# Reshaping a minibinder against a Cuscuta syntaxin domain

The surface covered by this binder was a long, mostly helical face, with leucine, methionine and aromatic side chains set among charged and polar ones. It belonged to a syntaxin N-terminal domain-containing protein from Cuscuta campestris, and a 92-residue minibinder lay against it with two helices.

Target: MDRSAIERELAQLGQQLEREMQLLDQLGEAPRDVYARPEFGGWESVEAQGAFIDCCIRVTRLNRRMRELHRQLVHSRL

Starting binder: PLKILLRFLRFNQKMQKRLGKKLKEWKKIVKELKKEDPGNEELVKEIEKFEEVDKEIEENEKYIEELIKKLEEEEEEEEEEEEEEEEEEKKK

The two are predicted to dock like this:
């Protein structure tokens, strides 16, 4: 993968990361009582919880890919 | 260019710190729920997922910090070389 292709992929991943972080901000504001409502088994908002951790996983995968690409750019520079 | 790489790396670092902070807040809530329902295997699995994500965040933060440090040292060296060239030209 050449330098220009790496830089283009990093830009695309950065935009995707920004969208995921916006979603995470929305999900991260879910009320604590969503988890703490025992009348619903403590899991009534399984959709919100699943969406939150799935988003976290996607963000870590994006960062891992971006880290690898950054490593390639730094290595080729040095 | 070096400044563009640094800006990009600092953006990644900021995002990782934000993720880590939010994850810790949610993990604390889930652990409180586990104390109320210790036999709930779904809560145990959830805590394990949060801990795996925490490890990846820490690894990414370390690596990004090392890259930023290395590029900042390169930037300082470039500035010092420019000052030396300007000083030599004034002497002529």
């Amino acid at each position: 993968m050449d330098r220009s292709a790496i830089e283009r992929e990093l830009a695309q991943l950065g935009q995707q990361l920004e969208r995921e972080m916006q979603l995470l901000d929305q999900l991260g504001e879910a009320p604590r009582d969503v988890y703490a409502r025992p009348e619903f088994g403590g899991w009534e908002s399984v959709e919100a919880q699943g969406a939150f951790i799935d988003c976290c996983i996607r963000v870590t995968r994006l960062n891992r890919r971006m880290r690898e690409l950054h490593r390639q750019l730094v290595h080729s520079r040095l | 260019p070096l400044k563009i790489l640094l800006r990009f790396l600092r953006f990644n670092q900021k995002m990782q710190k934000r993720l880590g902070k939010k994850l810790k807040e949610w993990k604390k809530i889930v652990k409180e729920l586990k104390k109320e329902d210790p036999g709930n295997e779904e809560l145990v699995k959830e805590i394990e997922k949060f801990e795996e994500v925490d490890k990846e965040i820490e690894e990414n933060e370390k690596y990004i910090e090392e890259l930023i440090k290395k590029l900042e040292e390169e930037e300082e060296e470039e500035e010092e070389e420019e000052e030396e060239e300007e000083e030599e030209e004034k002497k002529k």

Nothing here was measured: the structures were computed, and every outcome is a prediction about the interface. Each design was made from, and compared with, the best so far, called the template. Mutations are always in the binder, and the residues they contact belong to the target.

## 1. Leu9Ile/Glu74Arg

Leu9, in the first helix, packed against target His70, while Glu74, in the second, paired with Arg77 and touched Leu78. Computed binding was essentially unchanged, and the starting design remained the template. Ile9 kept its contact and Arg74 only grazed Arg77, suggesting that the salt bridge was dispensable.

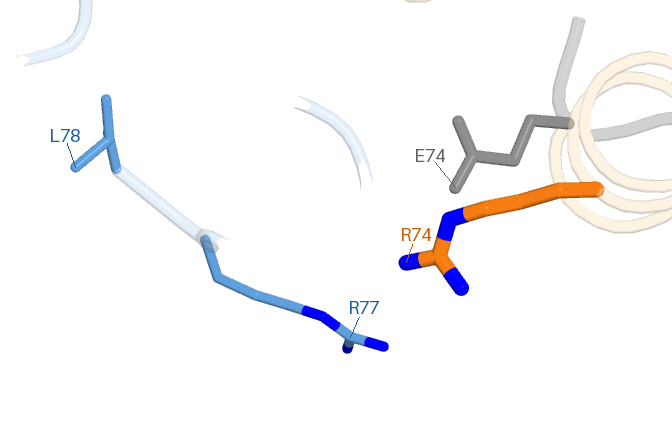
Glu74Arg beside target Arg77 and Leu78, with the old side chain gray, the new one orange and target residues blue. In every panel, a dashed line is a polar contact in that particular model; the text goes by what most predictions agree on, which may be fewer bonds.

## 2. Leu2Ile/Ile29Leu

Leu2 rested on target Arg77, and Ile29 on Arg32 and Tyr35. Predicted binding held steady. Ile2 kept its partner and Leu29 traded Arg32 for Pro31, so these similar hydrophobic side chains seemed interchangeable.

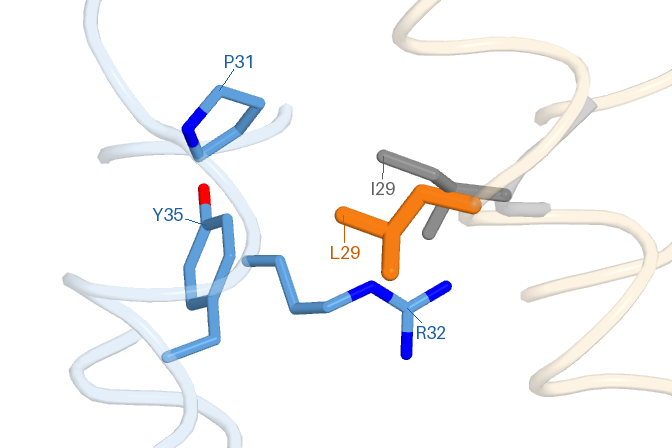
Ile29Leu with target Pro31, Arg32 and Tyr35.

## 3. Ile57Leu/Asn60Ser

In the second helix, Ile57 brushed target Thr60 and Asn60 hydrogen-bonded to Arg67. The pair made little difference to computed binding. Leu57 had no stable partner, but Ser60 preserved the hydrogen bond, for which a small hydroxyl side chain apparently sufficed.

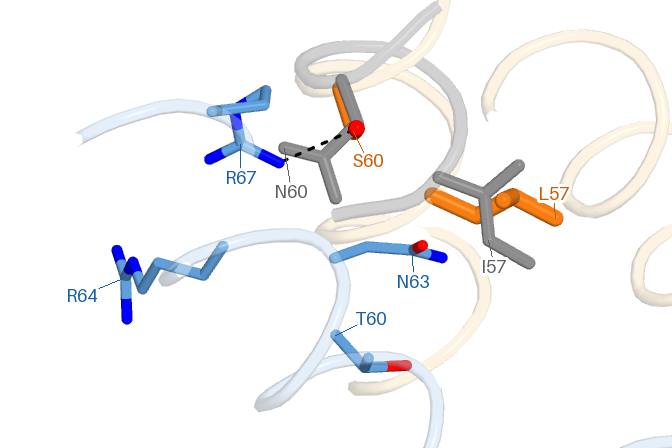
Ile57Leu/Asn60Ser near target Thr60 and Arg67.

## 4. Leu5Ile/Glu74Pro

Leu5 lay against target Leu73, and Glu74 against Arg77 and Leu78. Computed binding stayed level. Ile5 added Val74, while Pro74 lost its contacts and binder Glu78 let go of Arg77. Tolerance of a helix-breaking proline implied that this end contributed little.

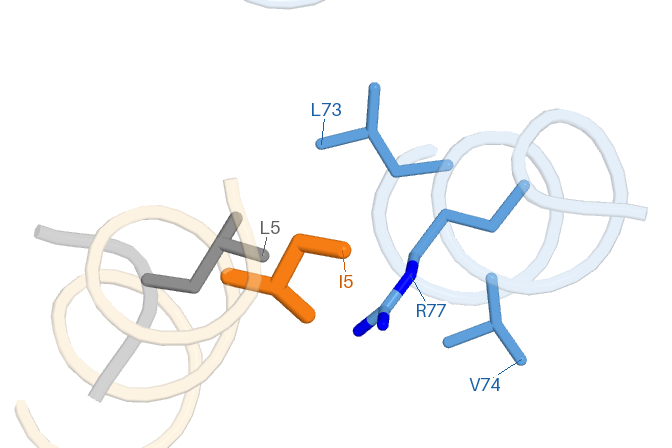
Leu5Ile with target Leu73, Val74 and Arg77.

## 5. Lys22Asn/Glu74Gln

Lys22, in the first helix, packed on target Leu24 and formed a salt bridge with Asp25; Glu74 paired with Arg77. These mutations were predicted to diminish binding and were discarded. The binder could not be placed reliably. Since position 74 had tolerated harsher changes, the likelier cause was losing lysine's reach and charge beside Asp25.

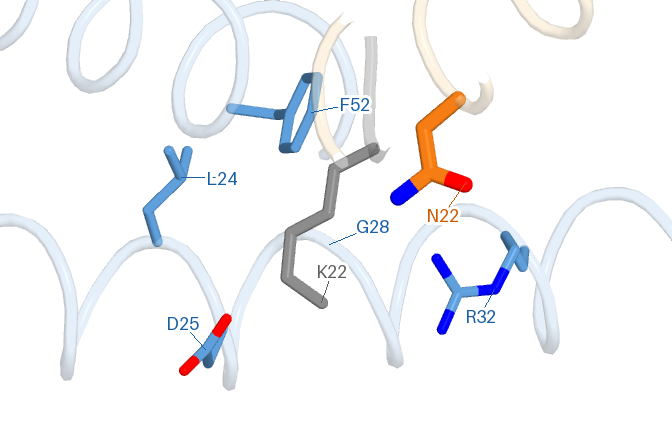
Lys22Asn near target Leu24 and Asp25.

## 6. Arg18Tyr/Leu23Ile

Arg18 lay on target Met21 and also paired with Asp25, while Leu23 skimmed Phe52, Ile53 and Cys56. Computed binding went down, so the template stood. No trustworthy pose emerged. Removing a positive charge from Asp25 was again a plausible cause, though branched Ile23 might also have disturbed the helix.

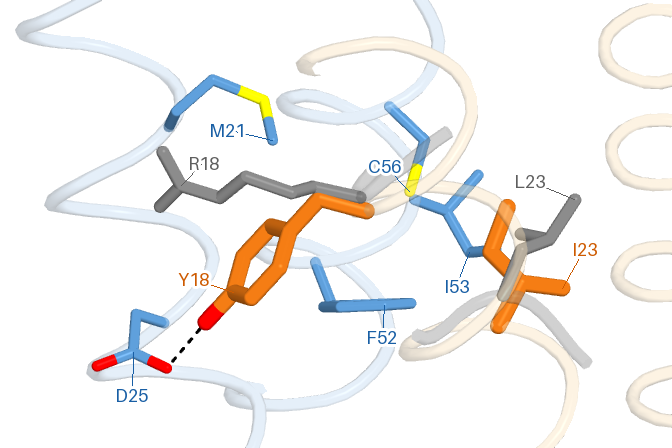
Arg18Tyr/Leu23Ile near target Met21, Asp25 and Phe52.

## 7. Val30Ile/Glu46Arg

Val30 touched target Tyr35, and Glu46, in the second helix, touched Gln49. Predicted binding barely moved. The pose shifted, bringing Ile30 onto target Phe52 and Ile53 and Arg46 into a salt bridge with Asp54, while binder Leu19 left Cys56. Gains and losses may have cancelled.

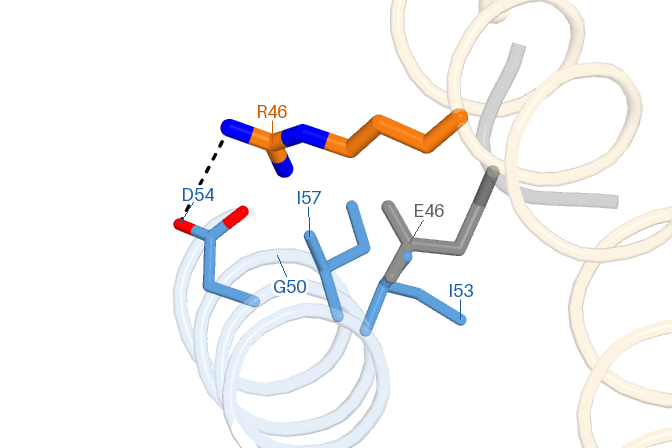
Glu46Arg near target Ile53 and Asp54, with the old binder laid onto the new pose.

## 8. Ile29Leu/Glu46Phe

Ile29 contacted target Arg32 and Tyr35, and Glu46 contacted Gln49. Computed binding remained comparable. Leu29 kept only Tyr35, while Phe46 spread over Val46, Gln49 and Gly50, so extra packing at this edge brought no evident benefit.

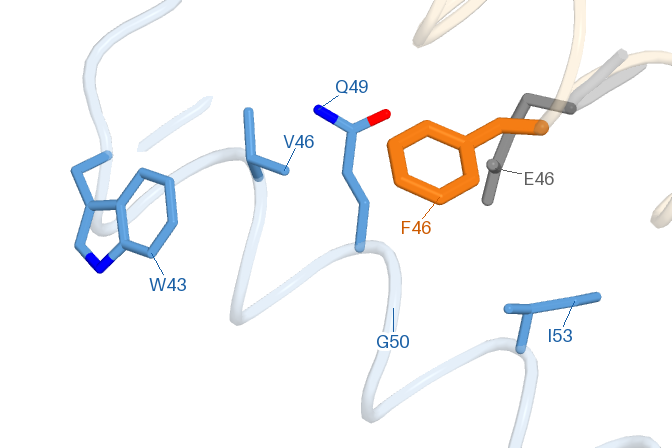
Glu46Phe with target Val46, Gln49 and Gly50.

## 9. Asn12Trp/Trp26Ala

Both sites lay in the first helix. Asn12 touched target Met66 and hydrogen-bonded to His70, while Trp26 packed against Leu27, Gly28, Tyr35, Gln49 and Phe52. The pair was predicted to boost binding greatly and became the template.

Trp12 covered target Asn63, Met66, Arg67 and His70 and hydrogen-bonded to Asn63, while Ala26 touched Trp43 and Phe52. An indole offers both a broad face and a hydrogen-bond donor, which probably suited this partly polar patch. Alanine may also have relieved crowding, but neither mutation was tested alone.

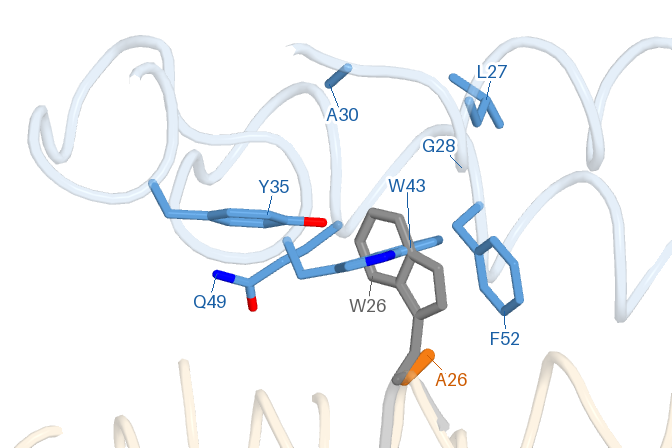
Trp26Ala with target Leu27, Tyr35, Trp43 and Phe52.

## 10. Gln16Tyr/Ala26Tyr

Gln16 hydrogen-bonded to target Asn63, and Ala26 sat against Trp43 and Phe52. Computed binding fell sharply, and both mutations were dropped. Without a dependable pose the cause stayed uncertain, although either ring could have crowded the interface.

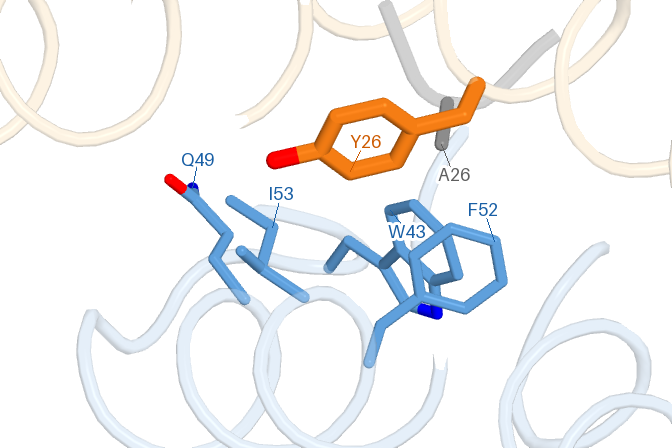
Ala26Tyr near target Trp43 and Phe52.

## 11. Ala26Asp/Leu33Tyr

Ala26 contacted target Trp43 and Phe52, whereas Leu33 hardly reached Gln49. This design was predicted to diminish binding and was set aside. Yet Asp26 gained a salt bridge to Arg32, and Tyr33 packed on Tyr35 and hydrogen-bonded to the Ala36 backbone. Placing a charge against Phe52 may have cost more than these contacts returned.

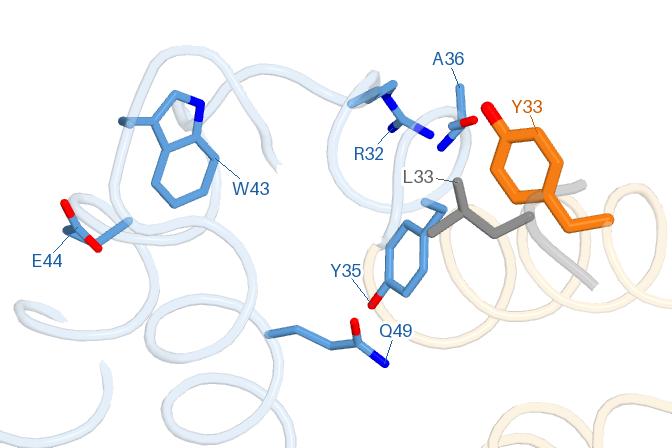
Leu33Tyr with target Tyr35 and Ala36.

## 12. Phe11Met/Val53Ile

Phe11 packed on target Glu18, and binder Val53 on target Ile53 and Cys56. Computed binding went down steeply, leaving the template in place. Met11 scarcely met Glu18, and the new isoleucine kept only Cys56. Both sites may have depended on side-chain shape, though the contacts did not explain so large a drop.

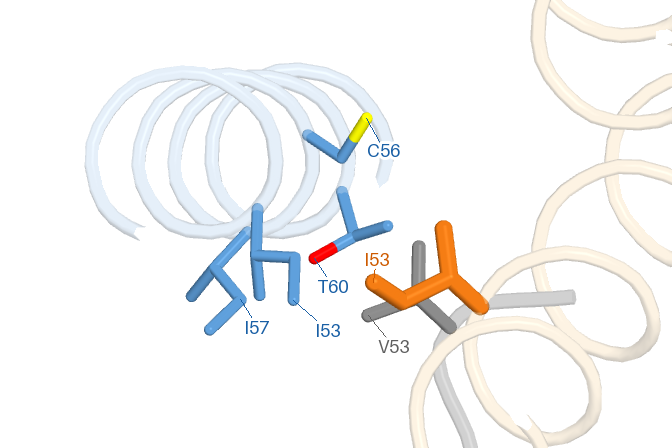
Val53Ile with target Ile53 and Cys56.

## 13. Asn60Thr/Tyr63Phe

In the second helix, Asn60 hydrogen-bonded to target Asn63 and Arg67, and Tyr63 leaned on Arg67. Computed binding went up, making this the new template.

Thr60 packed on target Asn63 and retained the bond to Arg67, while Phe63 lay against Arg67, His70 and Arg71. Binder Glu56 also gained a salt bridge to Arg67. Losing the tyrosine hydroxyl perhaps let the ring settle more closely, but the credit belonged to the pair.

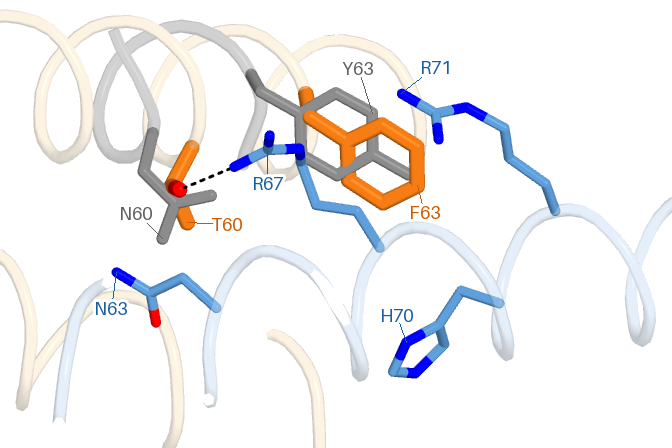
Asn60Thr/Tyr63Phe with target Asn63, Arg67, His70 and Arg71.

## 14. Trp12Met/Ala26Ile

Trp12 spanned target Asn63, Met66, Arg67 and His70, and Ala26 touched Phe52. The mutations were predicted to diminish binding and were not kept. Met12 reached only Met66, while Ile26 added Pro31 and Tyr35. Losing the indole's packing and hydrogen bond was a likely cause, though added bulk at 26 could have contributed.

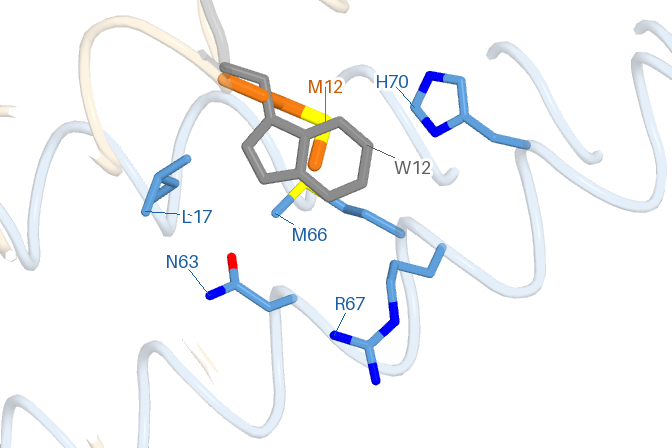
Trp12Met with target Asn63, Met66, Arg67 and His70.

## 15. Leu19Phe/Leu33Ala

Leu19 packed on target Met21 and Val59, while Leu33 had no lasting contact. Computed binding was little changed. Ala33 grazed Tyr35, and Phe19 additionally reached target Leu24, Cys56 and Thr60. There was apparently room for a ring, but no clear reward.

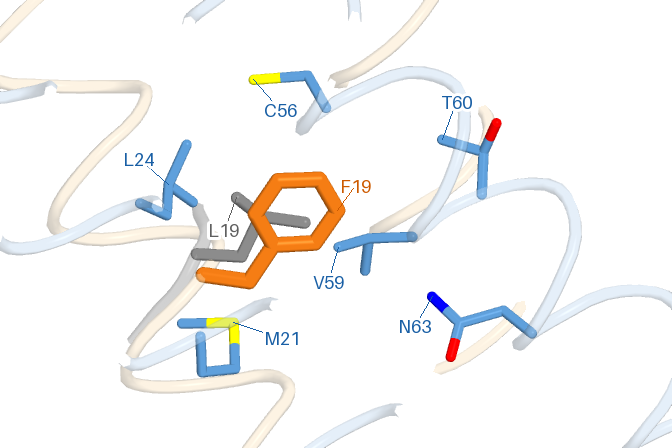
Leu19Phe with target Met21, Leu24, Cys56 and Val59.

## 16. Val30Ser/Glu56Asp

Val30 touched target Tyr35, while Glu56 packed on target Thr60 and paired with Arg67. Predicted binding stayed about the same. Ser30 hydrogen-bonded to Gln49, and Asp56 kept both partners and added a bond to Asn63, suggesting that either acid could serve.

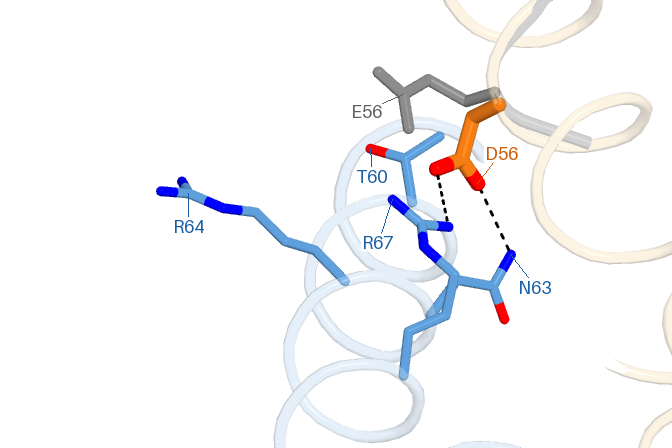
Glu56Asp with target Thr60, Asn63 and Arg67.

## 17. Leu2Tyr/Leu19Phe

Leu2 had no regular partner in this template, and Leu19 contacted target Met21 and Val59. Computed binding showed no real change. Tyr2 hydrogen-bonded to Arg77 and Phe19 again packed more widely, but binder Met15 and Ile29 lost contacts, perhaps offsetting the gains.

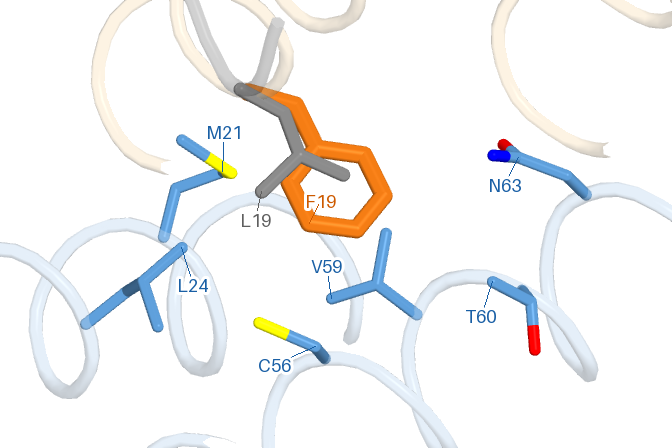
Leu19Phe with target Met21, Val59 and Thr60.

## 18. Leu33Met/Glu74Asp

Leu33 made no consistent contact, and Glu74 only brushed target Leu78. The effect on predicted binding was negligible. Neither replacement engaged the target steadily, as would be expected of peripheral positions.

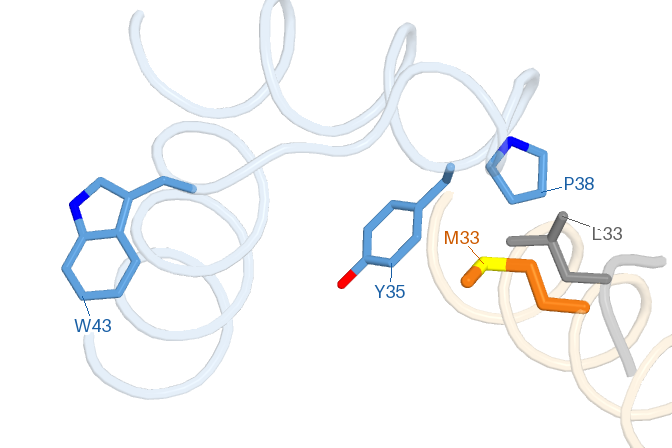
Leu33Met near target Tyr35, Pro38 and Trp43.

## What this target wants from a binder

Design 13 was the best overall, carrying Asn12Trp/Trp26Ala/Asn60Thr/Tyr63Phe. It had a confidently modelled interface and far stronger predicted binding than the starting design.

Final binder: PLKILLRFLRFWQKMQKRLGKKLKEAKKIVKELKKEDPGNEELVKEIEKFEEVDKEIEETEKFIEELIKKLEEEEEEEEEEEEEEEEEEKKK

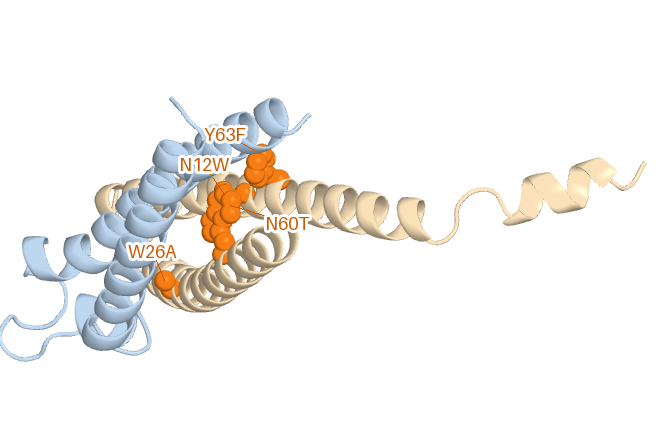
The final complex, with the target pale blue, the binder pale orange and the mutated side chains as orange spheres.

Because mutations came in pairs, preferences at single positions remain inferences. The predictions favor covering the target patch of Asn63, Met66, Arg67 and His70 with tryptophan at binder position 12 and phenylalanine at 63, supported by threonine at 60 and an acid at 56. They also favor long, positive side chains at binder positions 18 and 22, facing target Asp25, and a small alanine at 26, against Phe52. Between these regions, the favored design kept Phe11, Met15 and Val53 for packing, Gln16 for its hydrogen bond, and leucine at 19, where phenylalanine also fitted.

The predictions argue against removing the charges beside target Asp25, enlarging or charging binder position 26, or making the seemingly mild Phe11Met/Val53Ile exchange. Binder positions 2, 29, 30, 46 and 74 tolerated substitution, and new contacts there did not bring stronger computed binding.